Scientist: The target is a bacterial acylphosphatase, with this sequence: MSIARRIVVRGRVQGVYFREGMRAEADRLGVSGWMRNLADGSVEAFLQGKPQAVEGLLEWAHRGPPMARVDGVQVKESHPDPGIEGFNRLPST

The starting minibinder is: DELFDLLRRLARRNARLFRRALRFVRSRDDLDDLQSHIYRGFFEYLERRRRRGGRPSDDDFDRAFQRILYAYIRKKRAAAQ

Predicted structure:
Amino acid sequence: MSIARRIVVRGRVQGVYFREGMRAEADRLGVSGWMRNLADGSVEAFLQGKPQAVEGLLEWAHRGPPMARVDGVQVKESHPDPGIEGFNRLPST
Amino acid sequence: DELFDLLRRLARRNARLFRRALRFVRSRDDLDDLQSHIYRGFFEYLERRRRRGGRPSDDDFDRAFQRILYAYIRKKRAAAQ
Repeated sequence: MSIARRIVVRGRVQGVYFREGMRAEADRLGVSGWMRNLADGSVEAFLQGKPQAVEGLLEWAHRGPPMARVDGVQVKESHPDPGIEGFNRLPST
Repeated sequence: DELFDLLRRLARRNARLFRRALRFVRSRDDLDDLQSHIYRGFFEYLERRRRRGGRPSDDDFDRAFQRILYAYIRKKRAAAQ
């Protein structure tokens, strides 16, 4: 059974390899979805997959790659979208 | 934040080369890509130096930073043509 989460990661999280690190971790855990930079400096993402995999990626998102400083992660429940394959980078807004 | 401050200083010390890299930056995603390329490259450099021991000089830092910037520029020029 798949679950989905919509998240916003705040802090110094752009320009620090965050999205590329997140993609690598998502691939390792088997999480699909997408991510993008927001104009306010945060990173928005949609995560879906098995509950343990989604929770593992959330745990990673609270840390980020070594140079990131994660100040907080807002999490909302969402609905899985079977049309999404892989973990994709969307254009910044 | 020590690495972030170091990278800012290195960018100022190497402003001419850094500006060459910035000529490929047309969007906020391009800027993020350049900054991420620098971050990853220098982080990996420092990890390799930590394993070998010793303390890198300022000149060592400049050379590593320059190599990372040249690699970015070469990649972007190759992608353009």

Colleague: All the structures and binding outcomes here are computed predictions, and none comes from an assay.

Scientist: How does the first round, D1Y+D32E+F43D, fare?

Colleague: It scores far below the starting design, which remains the incumbent. Originally, binder Asp1 forms a salt bridge with target Arg12, and binder Phe43 rests on target Pro66. Binder Asp32, in helix 3, pairs with target Arg19 and hydrogen-bonds to target Asn37 and the Gly15 backbone. The variant cannot be placed reliably, so its contacts are unknown.

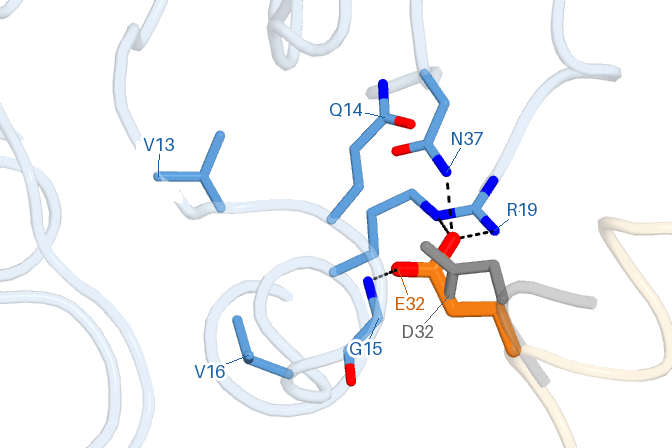
D32E is shown near target Gly15, Arg19 and Asn37, with the old side chain gray, the new one orange and target residues blue. Here and below, any dashes link polar atoms that lie close in one sampled model; the text goes by what most predictions agree on, which may be fewer bonds.

Scientist: What about L3F+S27T+F43Y?

Colleague: Predicted binding is improved, and this becomes the incumbent. In binder helix 1, Leu3 has no lasting contact, whereas Phe3 lies against target Met67. Binder Tyr43 keeps the contact with target Pro66 and also reaches Met67. Loop position 27 of the binder stays out of the interface. Aromatic rings covering this nonpolar patch plausibly explain the gain, though no replacement is isolated.

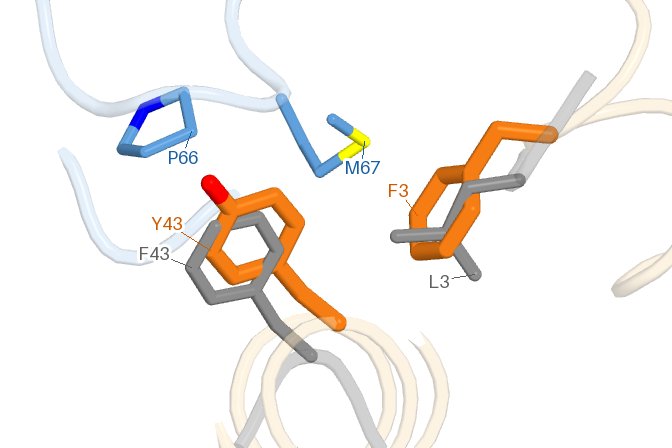
F43Y and L3F are shown with target Pro66 and Met67.

Scientist: On that background, what does Q35R+Y39F+Y43F do?

Colleague: Predicted affinity decreases sharply. Binder Arg35 touches target Gly15 as Gln35 does, and binder Phe43 still covers target Pro66 and Met67. The ring at binder position 39 shifts from target Gly15 and Val16 to Val16 and Met67. These modest changes hardly explain the loss, although extra positive charge may be unwelcome at an arginine-rich site.

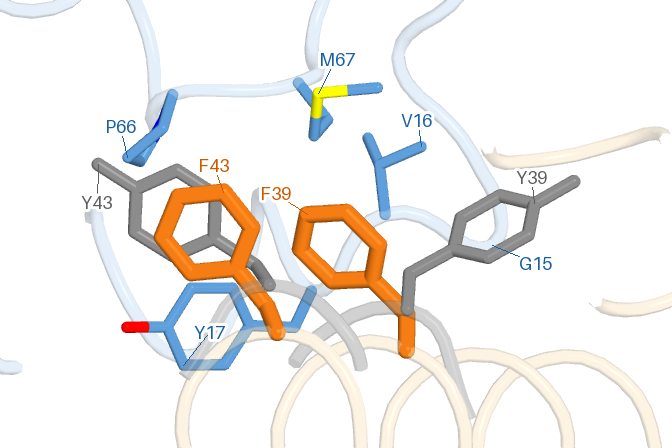
Y39F and Y43F are shown with target Gly15, Val16, Pro66 and Met67.

Scientist: And D1Y by itself?

Colleague: It is predicted to be harmful. In the incumbent, Asp1 at the binder's N-terminus only grazes target Arg12, and tyrosine finds no stable partner. Even a loose attraction between opposite charges may be worth keeping.

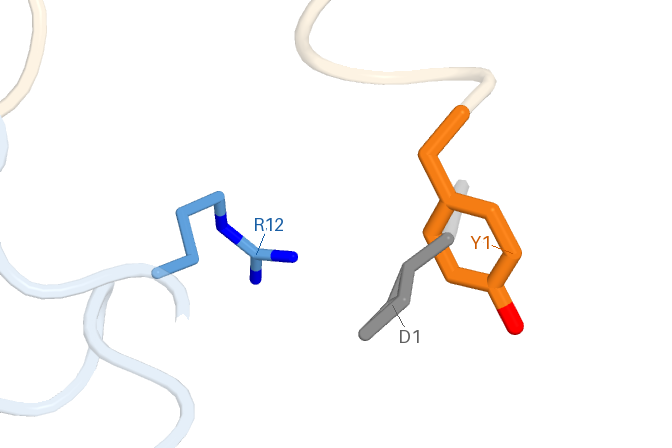
D1Y is shown with target Arg12.

Scientist: What comes of R49V+A71S+K76M?

Colleague: Predicted affinity is higher, so all three are carried forward. Binder position 49 is in helix 3, and 71 and 76 are in helix 4. None engages the target consistently before or after, so the contacts offer no explanation. An effect on the binder's own fold is possible.

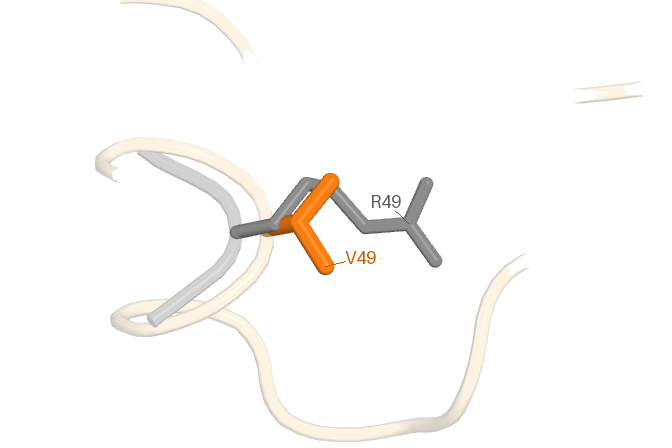
R49V is shown, with no target residue near enough to draw.

Scientist: How does F4I+S36D+R40A compare?

Colleague: It scores far below the new incumbent, with no dependable binding geometry. In the incumbent, binder Phe4 leans on target Arg12 and Val16. Binder Ser36 hydrogen-bonds to the backbone of target Val16 and Tyr17, and binder Arg40 lies against that tyrosine and hydrogen-bonds to it. Aspartate normally cannot donate a hydrogen bond as serine can, and alanine lacks arginine's reach, so the hold on this target loop probably suffers.

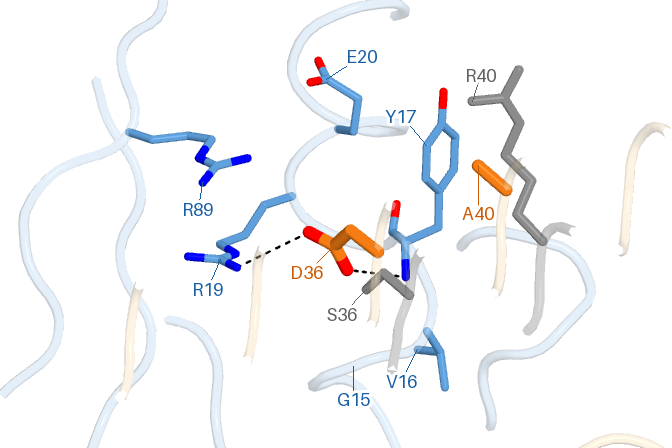
S36D and R40A are shown with target Val16, Tyr17 and Glu20.

Scientist: What happens with D32E+D33N+Q35L?

Colleague: Predicted binding is greatly reduced, and the variant's position is uncertain. Asparagine removes the charge that binder Asp33 uses to pair with target Arg89, while leucine replaces the polar binder Gln35 beside target Gly15. Glutamate keeps the charge at binder position 32, but its extra carbon may push the carboxylate out of register with target Gly15, Arg19 and Asn37.

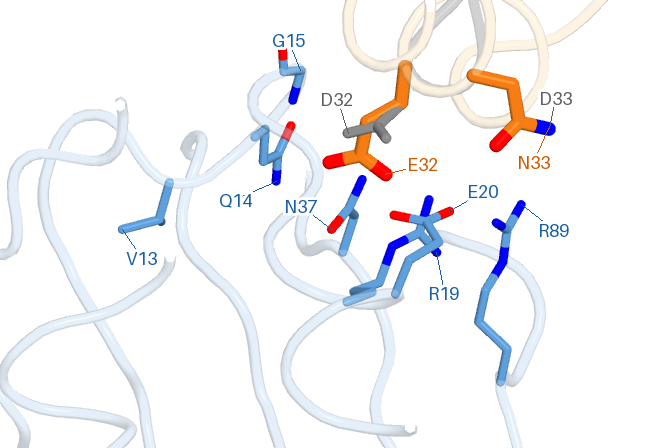
D32E and D33N are overlaid on the earlier design's pose near target Gly15, Arg19, Asn37 and Arg89.

Scientist: And the round with F4Y+R28H+D32E?

Colleague: Predicted affinity is much lower, and no trustworthy complex emerges. Binder Arg28 normally hydrogen-bonds to the backbone of target Thr93, which the shorter histidine may not reach. Tyrosine adds a hydroxyl to the binder ring that meets target Arg12 and Val16. D32E is again a suspect, but its effect cannot be separated from theirs.

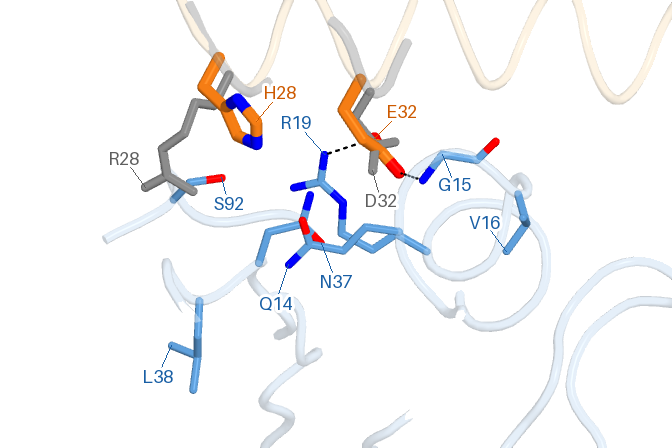
D32E and R28H are shown with target Gly15, Arg19, Asn37 and Ser92.

Scientist: Where does F3H+F4M+Q35K land?

Colleague: Far below the incumbent. Binder position 3 loses its contact with target Met67, and binder position 4 lets go of target Arg12 and Val16. Binder Lys35 still meets target Gly15 but adds positive charge. Broad phenylalanine rings may suit this surface better than polar histidine and flexible methionine do.

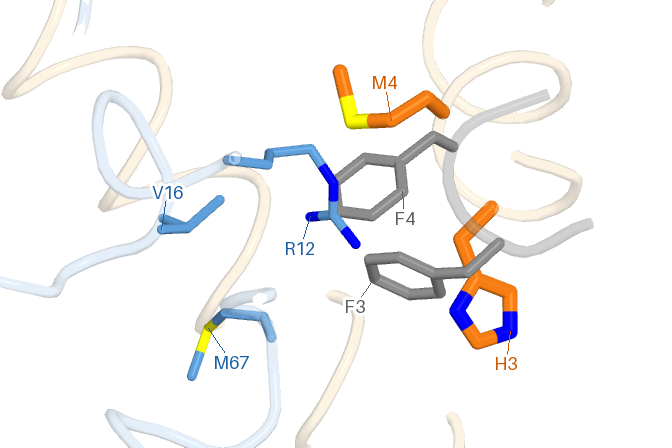
F4M and F3H are shown with target Arg12, Val16 and Met67.

Scientist: What is the prediction for D29Y+D32E+D33P?

Colleague: The combination is predicted to be very harmful, and its placement is unresolved. In the incumbent, binder Asp29 makes a salt bridge to target Arg19 and hydrogen-bonds to both the side chain and backbone of target Ser92. The replacements remove that charge and the one facing target Arg89, while lengthening the acid between them. Proline may also distort binder helix 3.

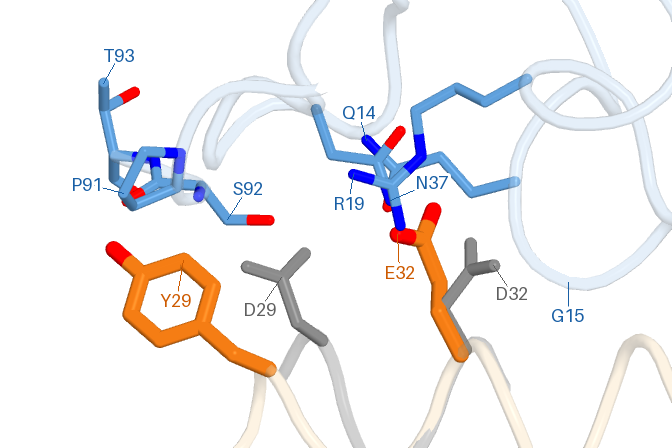
D29Y and D32E are overlaid on the earlier design's pose near target Arg19, Asn37 and Ser92.

Scientist: How about Y70R?

Colleague: Predicted binding is essentially unchanged, and the incumbent stays. Neither tyrosine nor arginine at this site in binder helix 4 makes a persistent target contact, which probably explains the tolerance.

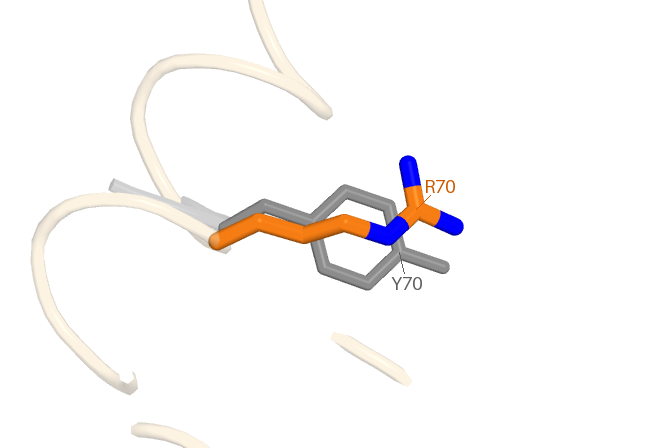
Y70R is shown, with no target residue near enough to draw.

Scientist: What does D33E+Q35H+R40F give?

Colleague: A large decrease in predicted affinity. Binder Glu33 only brushes target Arg89, where aspartate forms a salt bridge. Binder Phe40 still lies against target Tyr17 but cannot hydrogen-bond to it, and binder His35 stays on target Gly15. The unchanged binder Ser36 also loses its bond to the target Val16 backbone. Preserving charge or bulk seems insufficient when the polar geometry slips.

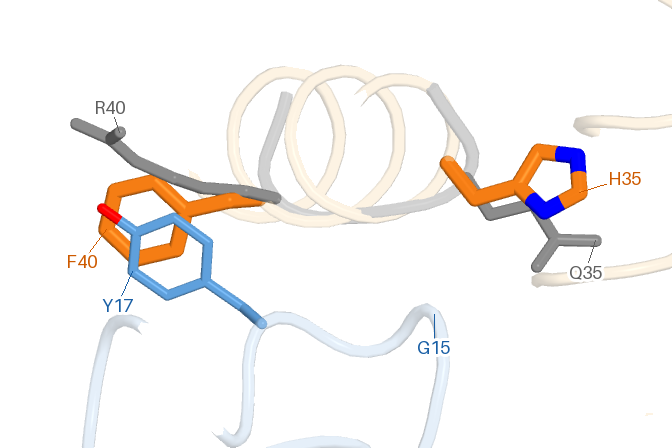
R40F and Q35H are shown with target Gly15 and Tyr17.

Scientist: And F4D+D29F+S36N?

Colleague: It scores much lower, without a credible docked structure. In the binder, an acid replaces the ring beside target Val16, and a ring replaces the acid beside target Arg19, so both sites probably receive unsuitable chemistry. Asparagine may also be too large where binder Ser36 approaches the target backbone.

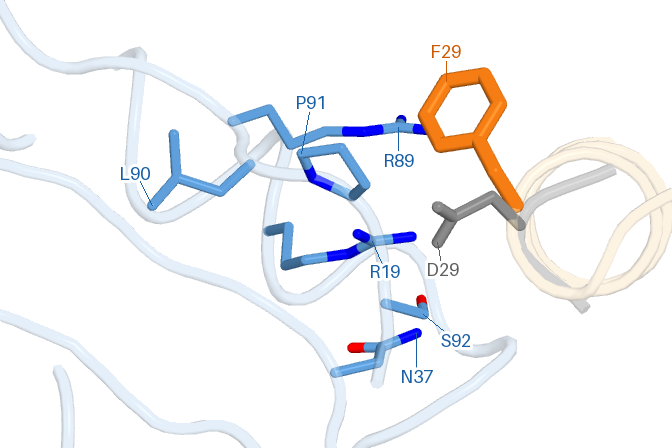
D29F is overlaid on the earlier design's pose near target Arg19, Arg89 and Ser92.

Scientist: What follows from D32L+Q35N+Y43K?

Colleague: Predicted binding is severely reduced, and the new contacts cannot be assigned. Leucine resembles binder Asp32 in shape but can form neither its salt bridge nor its side-chain hydrogen bonds. Asparagine shortens the binder's reach toward target Gly15, and lysine replaces the aromatic cover over target Pro66 and Met67 with a charged chain. Any of these could contribute.

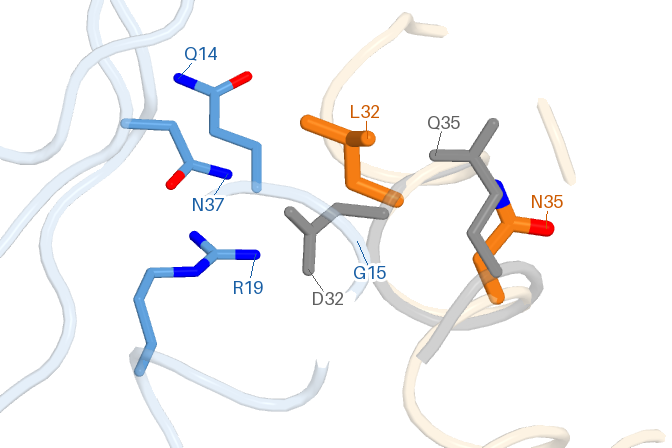
D32L and Q35N are shown with target Gln14, Gly15, Arg19 and Asn37.

Scientist: How does F3M+D29Q+Y39V do?

Colleague: Predicted affinity is far lower. Binder Gln29 keeps a bond to the target Ser92 backbone and touches target Arg19 and Arg89, but loses the salt bridge and the bond to the serine side chain. Binder Asp33 picks up a salt bridge to target Arg19, apparently without compensating. Binder Met3 scarcely reaches target Met67, and binder Val39 contacts that methionine in place of target Gly15 and Val16.

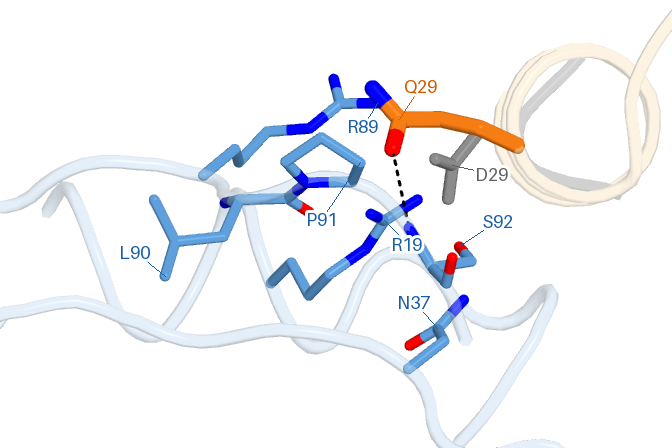
D29Q is shown with target Arg19, Arg89 and Ser92.

Scientist: And Y39T by itself?

Colleague: It is predicted to be helpful and joins the incumbent. Where binder Tyr39 rests on target Gly15 and Val16, threonine hydrogen-bonds to the Gly15 backbone. Its short side chain holds a hydroxyl close to helix 3, which may suit the accessible backbone of a glycine, and the similarly shaped valine lacks that group. Meanwhile, target Met67 gains contact with binder Arg40 and loses it with binder Phe3, so the new bond may be only part of the reason.

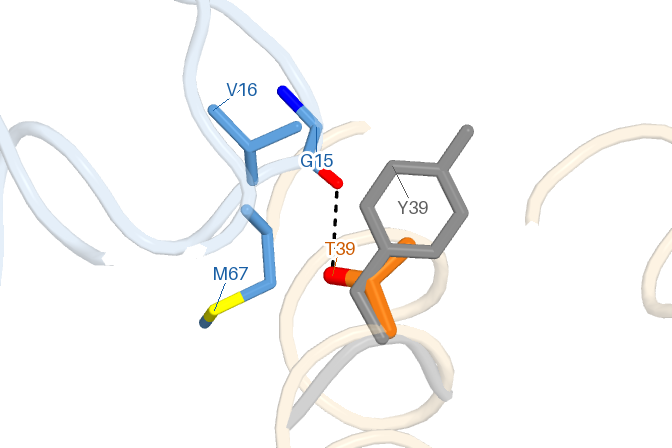
Y39T is shown with target Gly15, Val16 and Met67.

Scientist: From there, what does R28E+Q35Y+Y43F do?

Colleague: It scores below the incumbent. Binder Arg28 touches target Ala39 and bonds to the target Thr93 backbone, and glutamate does neither. Binder Tyr35 still meets target Gly15, and binder Phe43 retains target Pro66 and Met67. The charge reversal is the most visible explanation, though it is not tested alone.

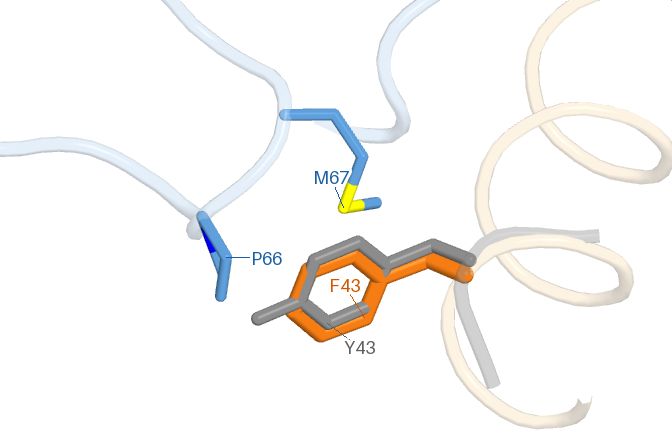
Y43F is shown with target Pro66 and Met67.

Scientist: What about F4A+D33K+Q35R?

Colleague: Predicted affinity decreases steeply, leaving no well-defined arrangement. Alanine strips away the binder ring that covers target Arg12 and Val16. Lysine puts a positive charge where binder Asp33 pairs with target Arg89, and binder Arg35 adds another nearby. Lost packing and repulsion are both plausible.

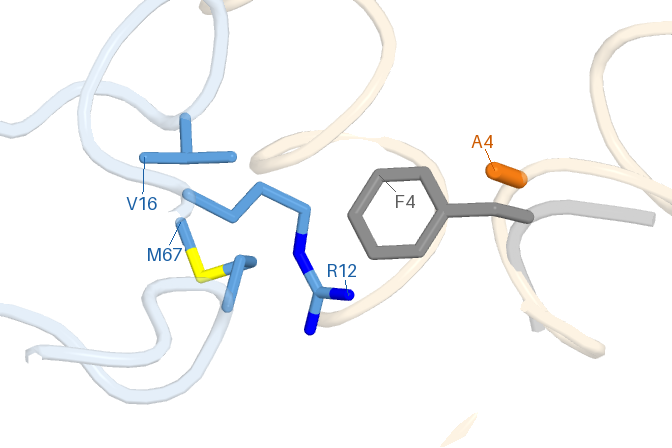
F4A is overlaid on the earlier design's pose near target Arg12, Val16 and Met67.

Scientist: And D29N+D32Q+S36Q?

Colleague: This is predicted to be strongly harmful, and the binder has no reliable placement. The amides can still hydrogen-bond, but binder positions 29 and 32 lose their charge attraction to target Arg19. Glutamine at binder position 36 may also crowd target Val16 and Tyr17.

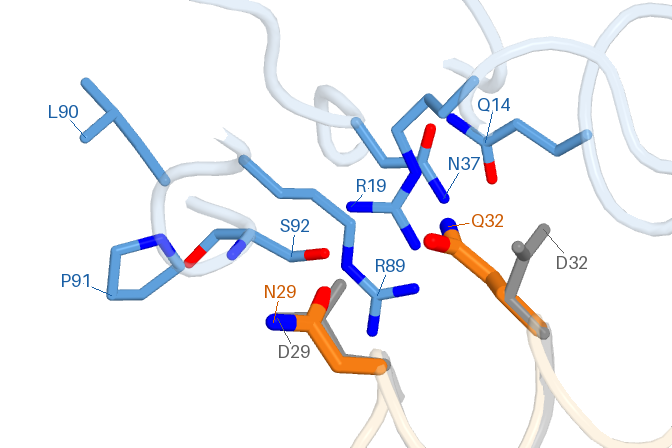
D29N and D32Q are overlaid on the earlier design's pose near target Arg19, Asn37 and Ser92.

Scientist: Which design is best overall?

Colleague: The one carrying L3F+S27T+Y39T+F43Y+R49V+A71S+K76M. It scores far above the start, and its interface is predicted with confidence. Its sequence is: DEFFDLLRRLARRNARLFRRALRFVRTRDDLDDLQSHITRGFYEYLERVRRRGGRPSDDDFDRAFQRILYSYIRKMRAAAQ

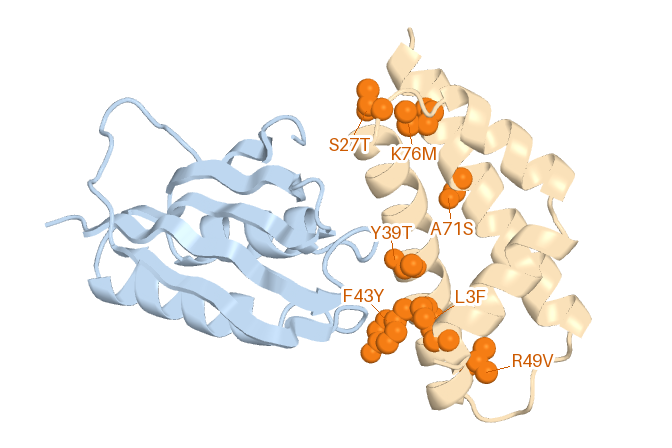
The final complex shows the target in pale blue and the binder in pale orange, with side chains that differ from the start as orange spheres.

Scientist: So what does this target want from a binder?

Colleague: The predictions favor short acids along binder helix 3: Asp29 for target Arg19 and Ser92, Asp32 for target Gly15, Arg19 and Asn37, and Asp33 for target Arg89. They also favor small hydroxyl side chains, binder Ser36 and Thr39, against the target backbone from Gly15 to Tyr17, with Thr39 supported by a single replacement. Binder Gln35 sits beside that loop, while binder Arg28 and Arg40 provide long hydrogen-bond donors for target Thr93 and Tyr17, respectively.

Around this polar center, the favored design sets binder Phe4 on target Arg12 and Val16, binder Tyr43 on target Pro66 and Met67, and binder Asp1 near target Arg12. Most of the evidence comes from combined replacements, so individual preferences remain inferences. With that caution, the predictions argue against lengthening or neutralizing the binder's aspartates, enlarging Ser36, adding positive charge at 33 or 35, and removing the rings at 4 and 43.